# Designing a minibinder for an ArsR family regulator

The target is an ArsR family transcriptional regulator from Micrococcales.

Target sequence: MKDELPTGLVLSDVKAELFKSMGHPVRIQVLEMLADGPVAVSRLRDDTGLEPSNLSQHLGVLRRQRLVIPSRQDGRLFYELSCPEVSSLLLSARSLLGTVLQSTRLTLKSVDVPAKEAVGH

Starting binder: SMFEEGMDILELLFLIFLDDVSKVRQSGLGEEEKKEKIEKIKKSYRKMFKEIFKEWLPGQDELEEAFLKWAERQV

Predicted structure:
């Protein structure tokens, strides 16, 4: 049976919303920029090329899922990942993509080899 | 909700506005040039704040007027 949170939420639904919140190239770029520590919002703007209003909408999506947190230092605004598990998830996604692409190449190379022994008995 | 999402977006945009102003104030520019740049920043963000209200907070004319006045007083 599906896992349910104390509030009656279904965990699969919560996980789906988490992945939907991450499922945009800009939001992935932002999260990757934050992987090694706090980043000034001015840097996030420069590297994404986004207008402030568009960036605030993307950061809003990430903050609502508690993936990022803002802080101010010496009058300047920074963002950072809320926890190291966010970085671990990004690394796992990168590893998965590497495996899938490598598997695709191996599949293409193995076209000249019988797919399987039909009677592996 | 749409209202809660709009208020969140507005708050984040306001924080970025403060950062832009702080960047100018912390620069090595002369005081007159800082004033000119800060006024340009105010004009640009006022337009963006209005767009957020139009898209996410329709019908909130009193809140919009109060927010715009308040935000400019913060800098």
């Amino acid at each position: 049976m599906k896992d349910e949170l104390p509030t009656g939420l279904v965990l699969s639904d919560v996980k789906a919303e988490l992945f939907k919140s991450m499922g945009h190239p800009v939001r992935i770029q932002v999260l990757e920029m934050l992987a090694d520590g706090p980043v000034a919002v001015s840097r996030l703007r420069d590297d994404t090329g986004l207008e402030p209003s568009n960036l605030s909408q993307h950061l809003g999506v990430l903050r609502r899922q508690r993936l990022v947190i803002p802080s101010r230092q010496d009058g300047r605004l920074f963002y950072e990942l809320s926890c190291p598990e966010v970085s671990s998830l990004l690394l796992s996604a990168r590893s998965l993509l590497g495996t899938v692409l490598q598997s695709t190449r191996l599949t293409l190379k193995s076209v000249d080899v019988p797919a399987k022994e039909a009677v592996g008995h | 909700s749409m209202f809660e999402e709009g208020m969140d977006i507005l708050e984040l945009l306001f924080l970025i506005f403060l950062d832009d102003v702080s960047k100018v104030r912390q620069s090595g520019l002369g005081e007159e040039e800082k004033k000119e740049k800060i006024e340009k920043i105010k004009k640009s963000y006022r337009k963006m704040f209005k767009e957020i209200f139009k898209e996410w907070l329709p019908g909130q004319d009193e809140l919009e007027e109060a927010f715009l006045k308040w935000a400019e007083r913060q800098v």

All structures and binding effects described here are computed predictions, not experimental measurements.

## The end of helix 1 and the face of helix 2

Problem: What does Asp20→Pro/Met48→His/Glu55→Asn do to the starting binder?

Solution: The mutant comes out far behind in the prediction, with no reliable placement on the target. Originally, Asp20 forms a salt bridge with target Arg45, Met48 rests against target Pro52 and Ser53, and Glu55 grazes target Gln57. Proline removes the charge and may distort helix 1, though no replacement is tested alone.

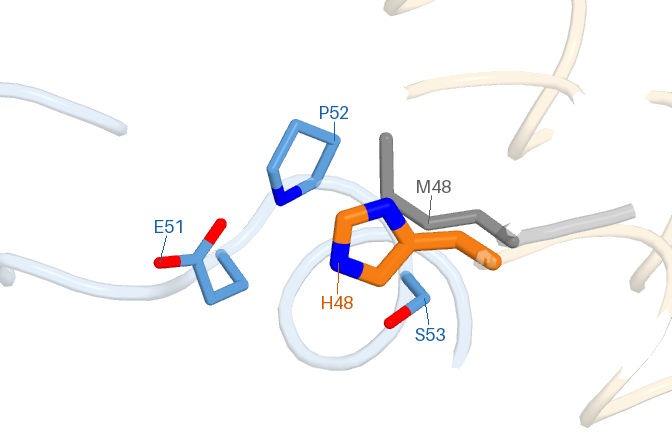
Met48→His, overlaid on the earlier pose near target Glu51, Pro52 and Ser53, with the old side chain gray, the new one orange and target residues blue. Each close-up shows one of several predicted models, with close polar atoms joined by dashes; the description keeps to bonds found in a majority of the models.

Problem: How does the binder respond to Glu55→Gln in helix 2?

Solution: It finishes level with the starting design, which remains the current lead. Either side chain only brushes target Gln57, so the charge seems to matter little.

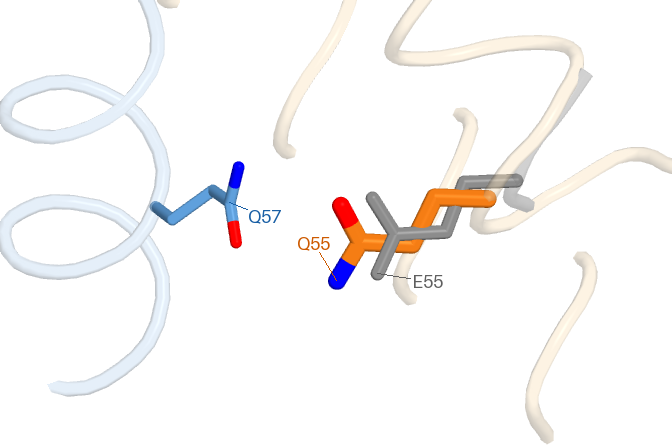
Glu55→Gln beside target Gln57.

Problem: What follows from Gln26→Asn in the binder's helix 1?

Solution: The prediction puts this mutant far behind. Gln26 hydrogen-bonds to the backbone of target Asp74 and lies against target Arg76, whereas the mutant has no dependable pose. Asparagine keeps the amide but is one carbon shorter, which suggests that reach matters.

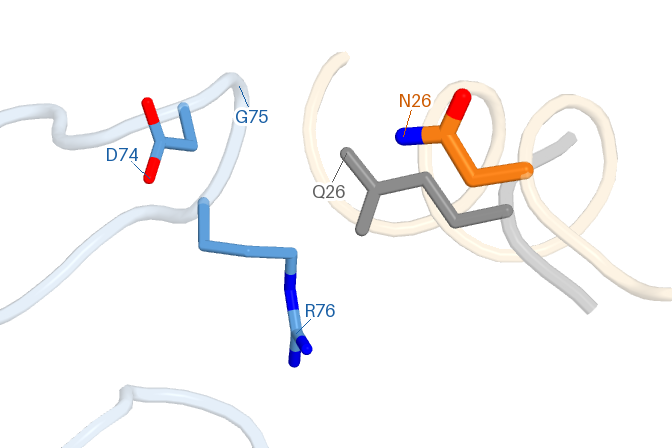
Gln26→Asn near target Asp74, Gly75 and Arg76.

Problem: Where does Asp19→Val/Lys23→Gln/Trp56→Leu leave the binder?

Solution: Far behind the current lead, with its predicted position uncertain. Asp19 touches target Val41, forms a salt bridge with target Arg76 and hydrogen-bonds to the backbone of target Leu77. Lys23 also leans on that arginine, while Trp56 skims target Gln57. Valine cannot supply aspartate's polar bonds, a plausible cause that is not separated from the other replacements.

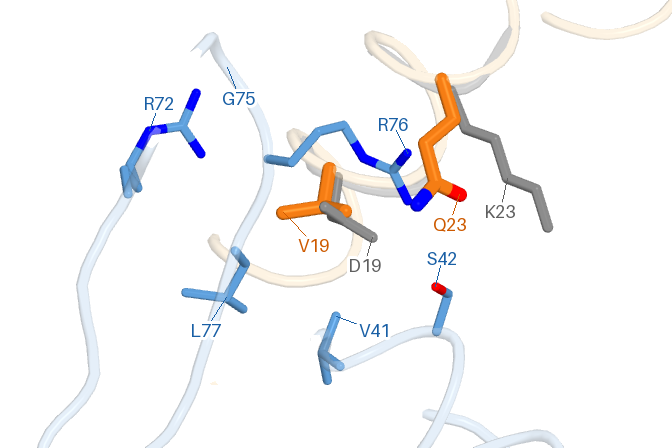
Asp19→Val/Lys23→Gln, overlaid on the earlier pose near target Val41, Arg76 and Leu77.

## Around target Ser56 and Gln57

Problem: How does a binder with Ile9→Leu/Leu12→Val/Ile52→Val compare?

Solution: It comes out about even and is not kept. Leu9 still meets target Gln57 and adds Ser56, Val12 retains target Ser56 and Leu59, and Val52 loses a faint touch on target Gln57. Elsewhere, binder Leu13 trades target Ser53 for Ser56, and binder Glu5 leaves target Arg64. This patch appears to accept modest hydrophobic swaps.

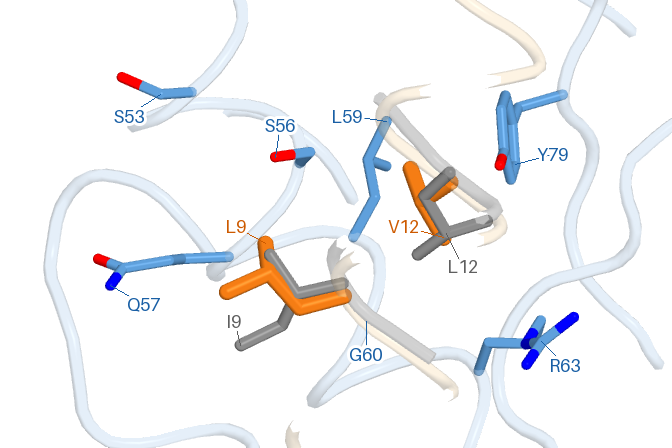
Ile9→Leu/Leu12→Val near target Ser56, Gln57 and Leu59.

Problem: What about Ile52→Trp alone in the binder's helix 2?

Solution: This replacement falls far behind in the prediction and yields no trustworthy complex. Ile52 scarcely reaches target Gln57. Since the smaller valine is tolerated, the bulky indole may crowd the interface or the binder's own helices.

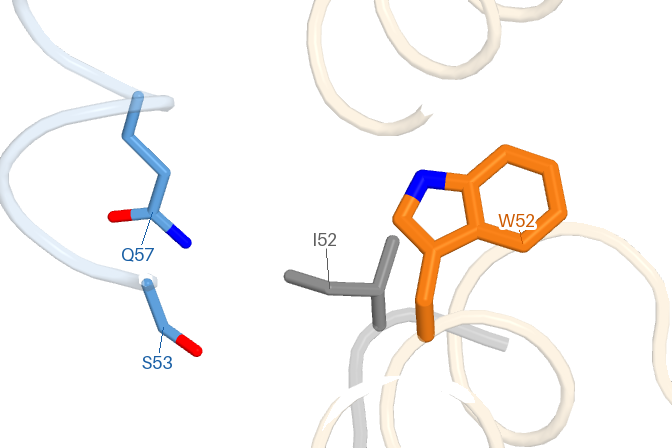
Ile52→Trp near target Ser53 and Gln57.

## Target Arg45 and the turn around Gly75

Problem: What happens to the binder with Asp20→Trp/Lys23→Trp/Trp56→Gln?

Solution: It lands far behind, without a credible predicted pose. Asp20's salt bridge to target Arg45 becomes impossible, and a large ring replaces the flexible lysine beside target Arg76. Either could hurt, as could removing Trp56, although that residue hardly meets the target.

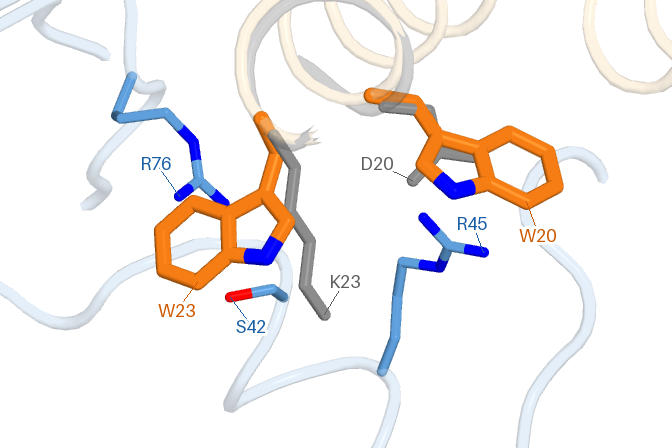
Asp20→Trp/Lys23→Trp, overlaid on the earlier pose near target Ser42, Arg45 and Arg76.

Problem: What is the effect of Ser22→Ala in the binder's helix 1?

Solution: The mutant comes out ahead in the prediction and becomes the current lead. Ser22 hydrogen-bonds to the backbone of target Gly75, while Ala22 only brushes target Gly75 and Arg76, so these contacts do not explain the gain. Alanine's stronger preference for helices may contribute.

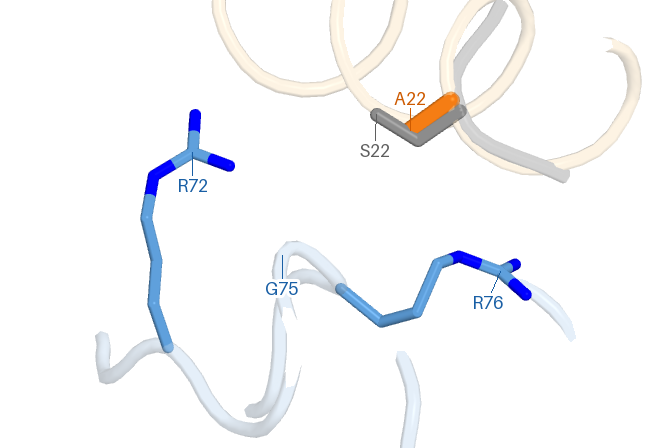
Ser22→Ala near target Arg72, Gly75 and Arg76.

## Along the target helix from Pro52 to Arg64

Problem: With Ala22 in the binder, what does Glu55→Gln do?

Solution: The prediction is again a near tie, and Glu55 stays. Both residues make only glancing contact with target Gln57, as expected at the rim of an interface.

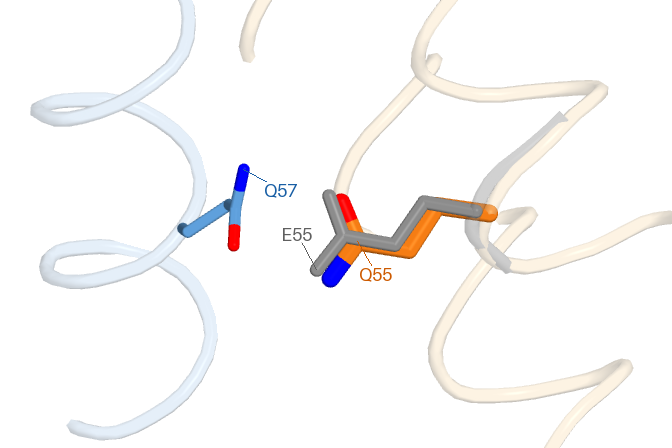
Glu55→Gln next to target Gln57.

Problem: How does the current lead fare with Ile9→Thr/Leu12→Ala/Leu57→Met?

Solution: This mutant moves far ahead in the prediction, and all three replacements are carried forward. Thr9 keeps isoleucine's contacts with target Ser56 and Gln57. Ala12 retains target Ser56 but gives up Leu59 and Arg63, and binder loop position 57 has no lasting target contact before or after.

Binder Glu4 now forms a salt bridge with target Arg64 as binder Glu5 withdraws from it. Binder Asp8 gains target Gly60, while it and binder Glu11 lose their salt bridges to target Arg63. Smaller side chains may let helix 1 settle differently, but no single replacement can take the credit.

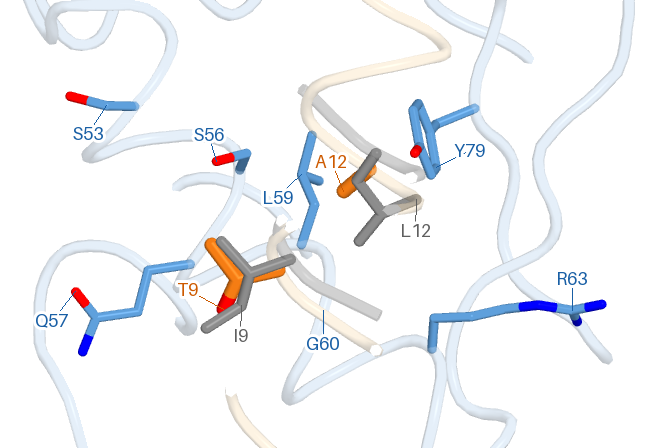
Ile9→Thr/Leu12→Ala near target Ser56, Gln57, Leu59 and Arg63.

## Across the length of helix 1

Problem: What does Asp8→Asn/Asp19→Val/Tyr45→His mean for the binder?

Solution: It drops far behind in the prediction, with no convincing bound arrangement. In the current lead, Asp8 and Asp19 pair with target Arg64 and Arg76, respectively, and Tyr45 rests on target Pro52. Both mutants containing Val19 fare badly, which casts suspicion on that replacement without isolating it.

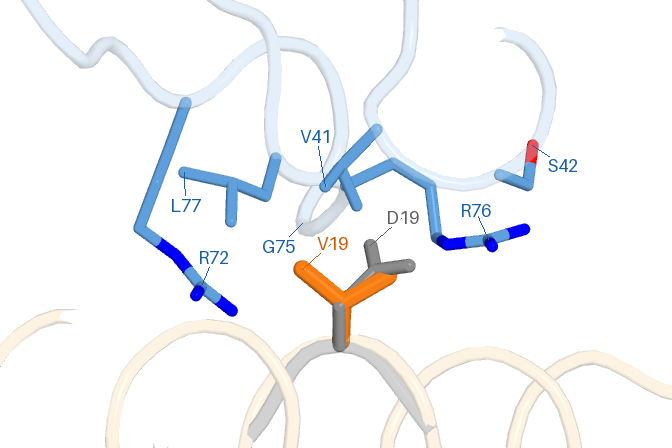
Asp19→Val, overlaid on the earlier pose near target Val41, Arg76 and Leu77.

Problem: And Asp8→Gly by itself in the binder?

Solution: The outcome is roughly level, so Asp8 stays. Glycine loses the salt bridge to target Arg64 and only grazes target Gly60. That bridge seems dispensable, perhaps because binder Glu4 engages the same arginine.

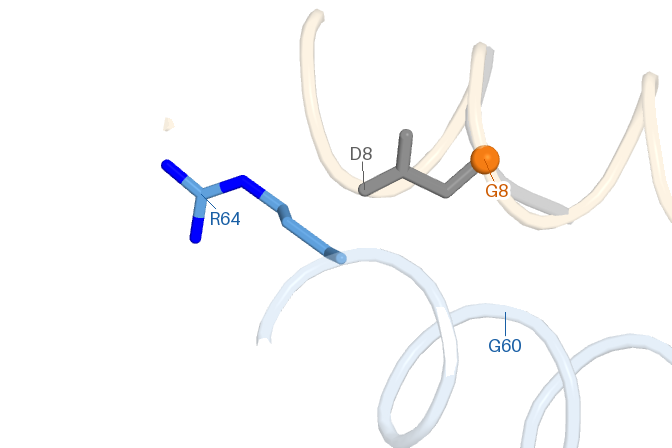
Asp8→Gly near target Gly60 and Arg64.

Problem: How does the binder take Lys23→Leu?

Solution: The mutant runs even with the current lead and is not adopted. Leucine lies against target Arg76 as lysine does, and binder Leu18 picks up target Arg72. Lysine's hydrocarbon stretch may matter more here than its charge.

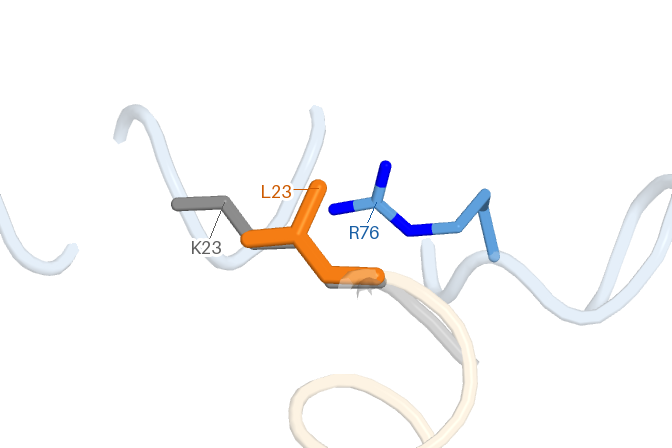
Lys23→Leu beside target Arg76.

## The central patch and its rim

Problem: What comes of Leu13→Val/Ile16→Thr/Lys23→Thr in the binder's helix 1?

Solution: The prediction leaves it far behind and cannot place it reliably. In the current lead, Leu13 covers target Pro52 and Ser56, Ile16 sits against target Val41, Arg45 and Ser56, and Lys23 meets target Arg76. Shorter, beta-branched residues could both thin this packing and weaken the helix.

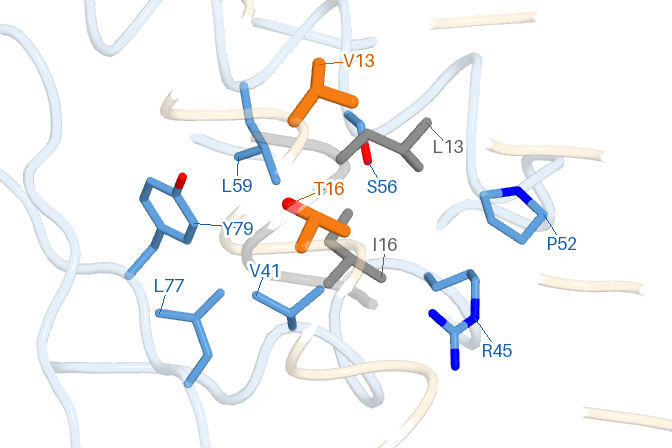
Leu13→Val/Ile16→Thr near target Val41, Arg45, Pro52 and Ser56.

Problem: Where does Trp56→Phe in helix 2 put the binder?

Solution: About level in the prediction, so Trp56 is retained. Phenylalanine rests against target Gln57, which tryptophan only skims, but the closer contact brings no evident advantage.

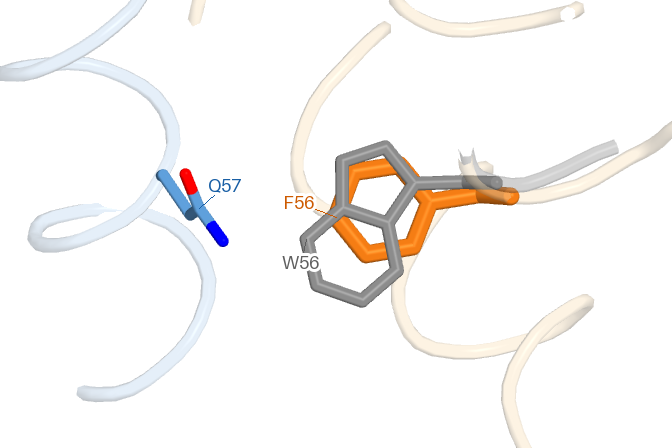
Trp56→Phe beside target Gln57.

Problem: How does the binder do with Thr9→His/Ile16→Trp/Lys23→Ser?

Solution: It comes out far behind in the prediction. Trp16 keeps isoleucine's partners and adds target Pro52, Leu55, Leu59, Leu77 and Tyr79, hydrogen-bonding to the tyrosine. However, His9 loses target Ser56, and Ser23 scarcely reaches target Arg76. Binder Glu4 and Asp8 lose target Arg64 and Gly60, respectively, while binder Glu11 and Leu18 gain target Arg63 and Arg72. The added bulk may shift helix 1 unfavorably despite the broader contact.

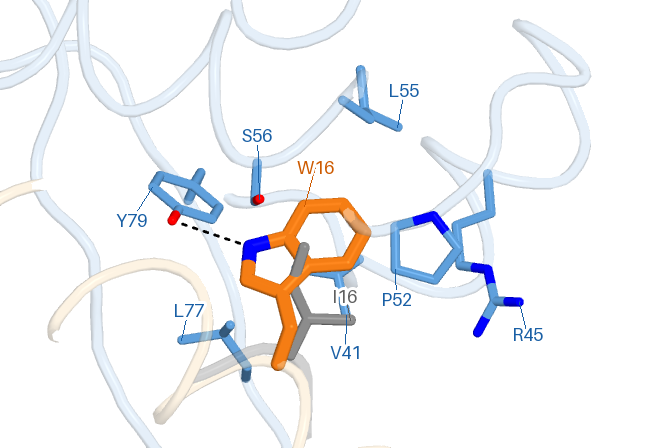
Ile16→Trp among target Val41, Arg45, Pro52, Leu55, Leu77 and Tyr79.

## The whole interface

The best design overall carries Ile9→Thr/Leu12→Ala/Ser22→Ala/Leu57→Met. It comes out far ahead of the start, with a confidently predicted interface.

Final binder: SMFEEGMDTLEALFLIFLDDVAKVRQSGLGEEEKKEKIEKIKKSYRKMFKEIFKEWMPGQDELEEAFLKWAERQV

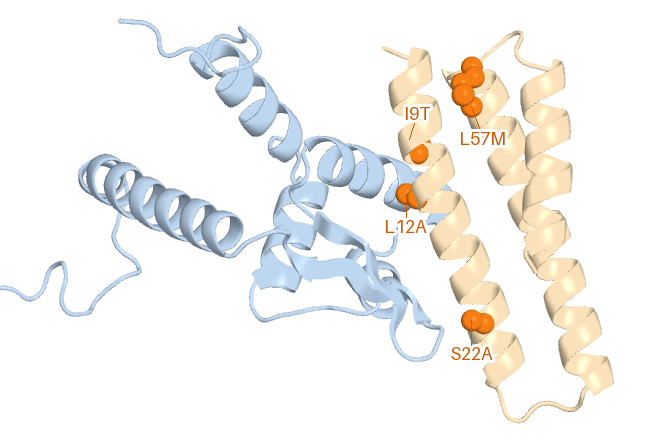
The final complex, with the target pale blue, the binder pale orange and side chains that differ from the start as orange spheres.

The predictions favor a binder whose helix 1 combines hydrophobic packing with acidic residues facing the target's arginines. Binder Leu13, Leu15 and Ile16 supply the packing, supported by Tyr45 and Met48 over target Pro52. Binder Glu4, Asp19 and Asp20 pair with target Arg64, Arg76 and Arg45, respectively. These roles are inferred from contacts and combined replacements. The case for binder Gln26, an amide long enough to reach the backbone of target Asp74, rests on a single replacement.

Elsewhere on the binder, the predictions prefer alanine at 22 and, as a set with Met57, small residues at 9 and 12. They tolerate the individual replacements tried at 8, 23, 55 and 56. They argue against shortening Gln26 or placing tryptophan at 52 and, less directly, against removing the acids at 19 and 20 or replacing Ile16 with a polar or much larger side chain.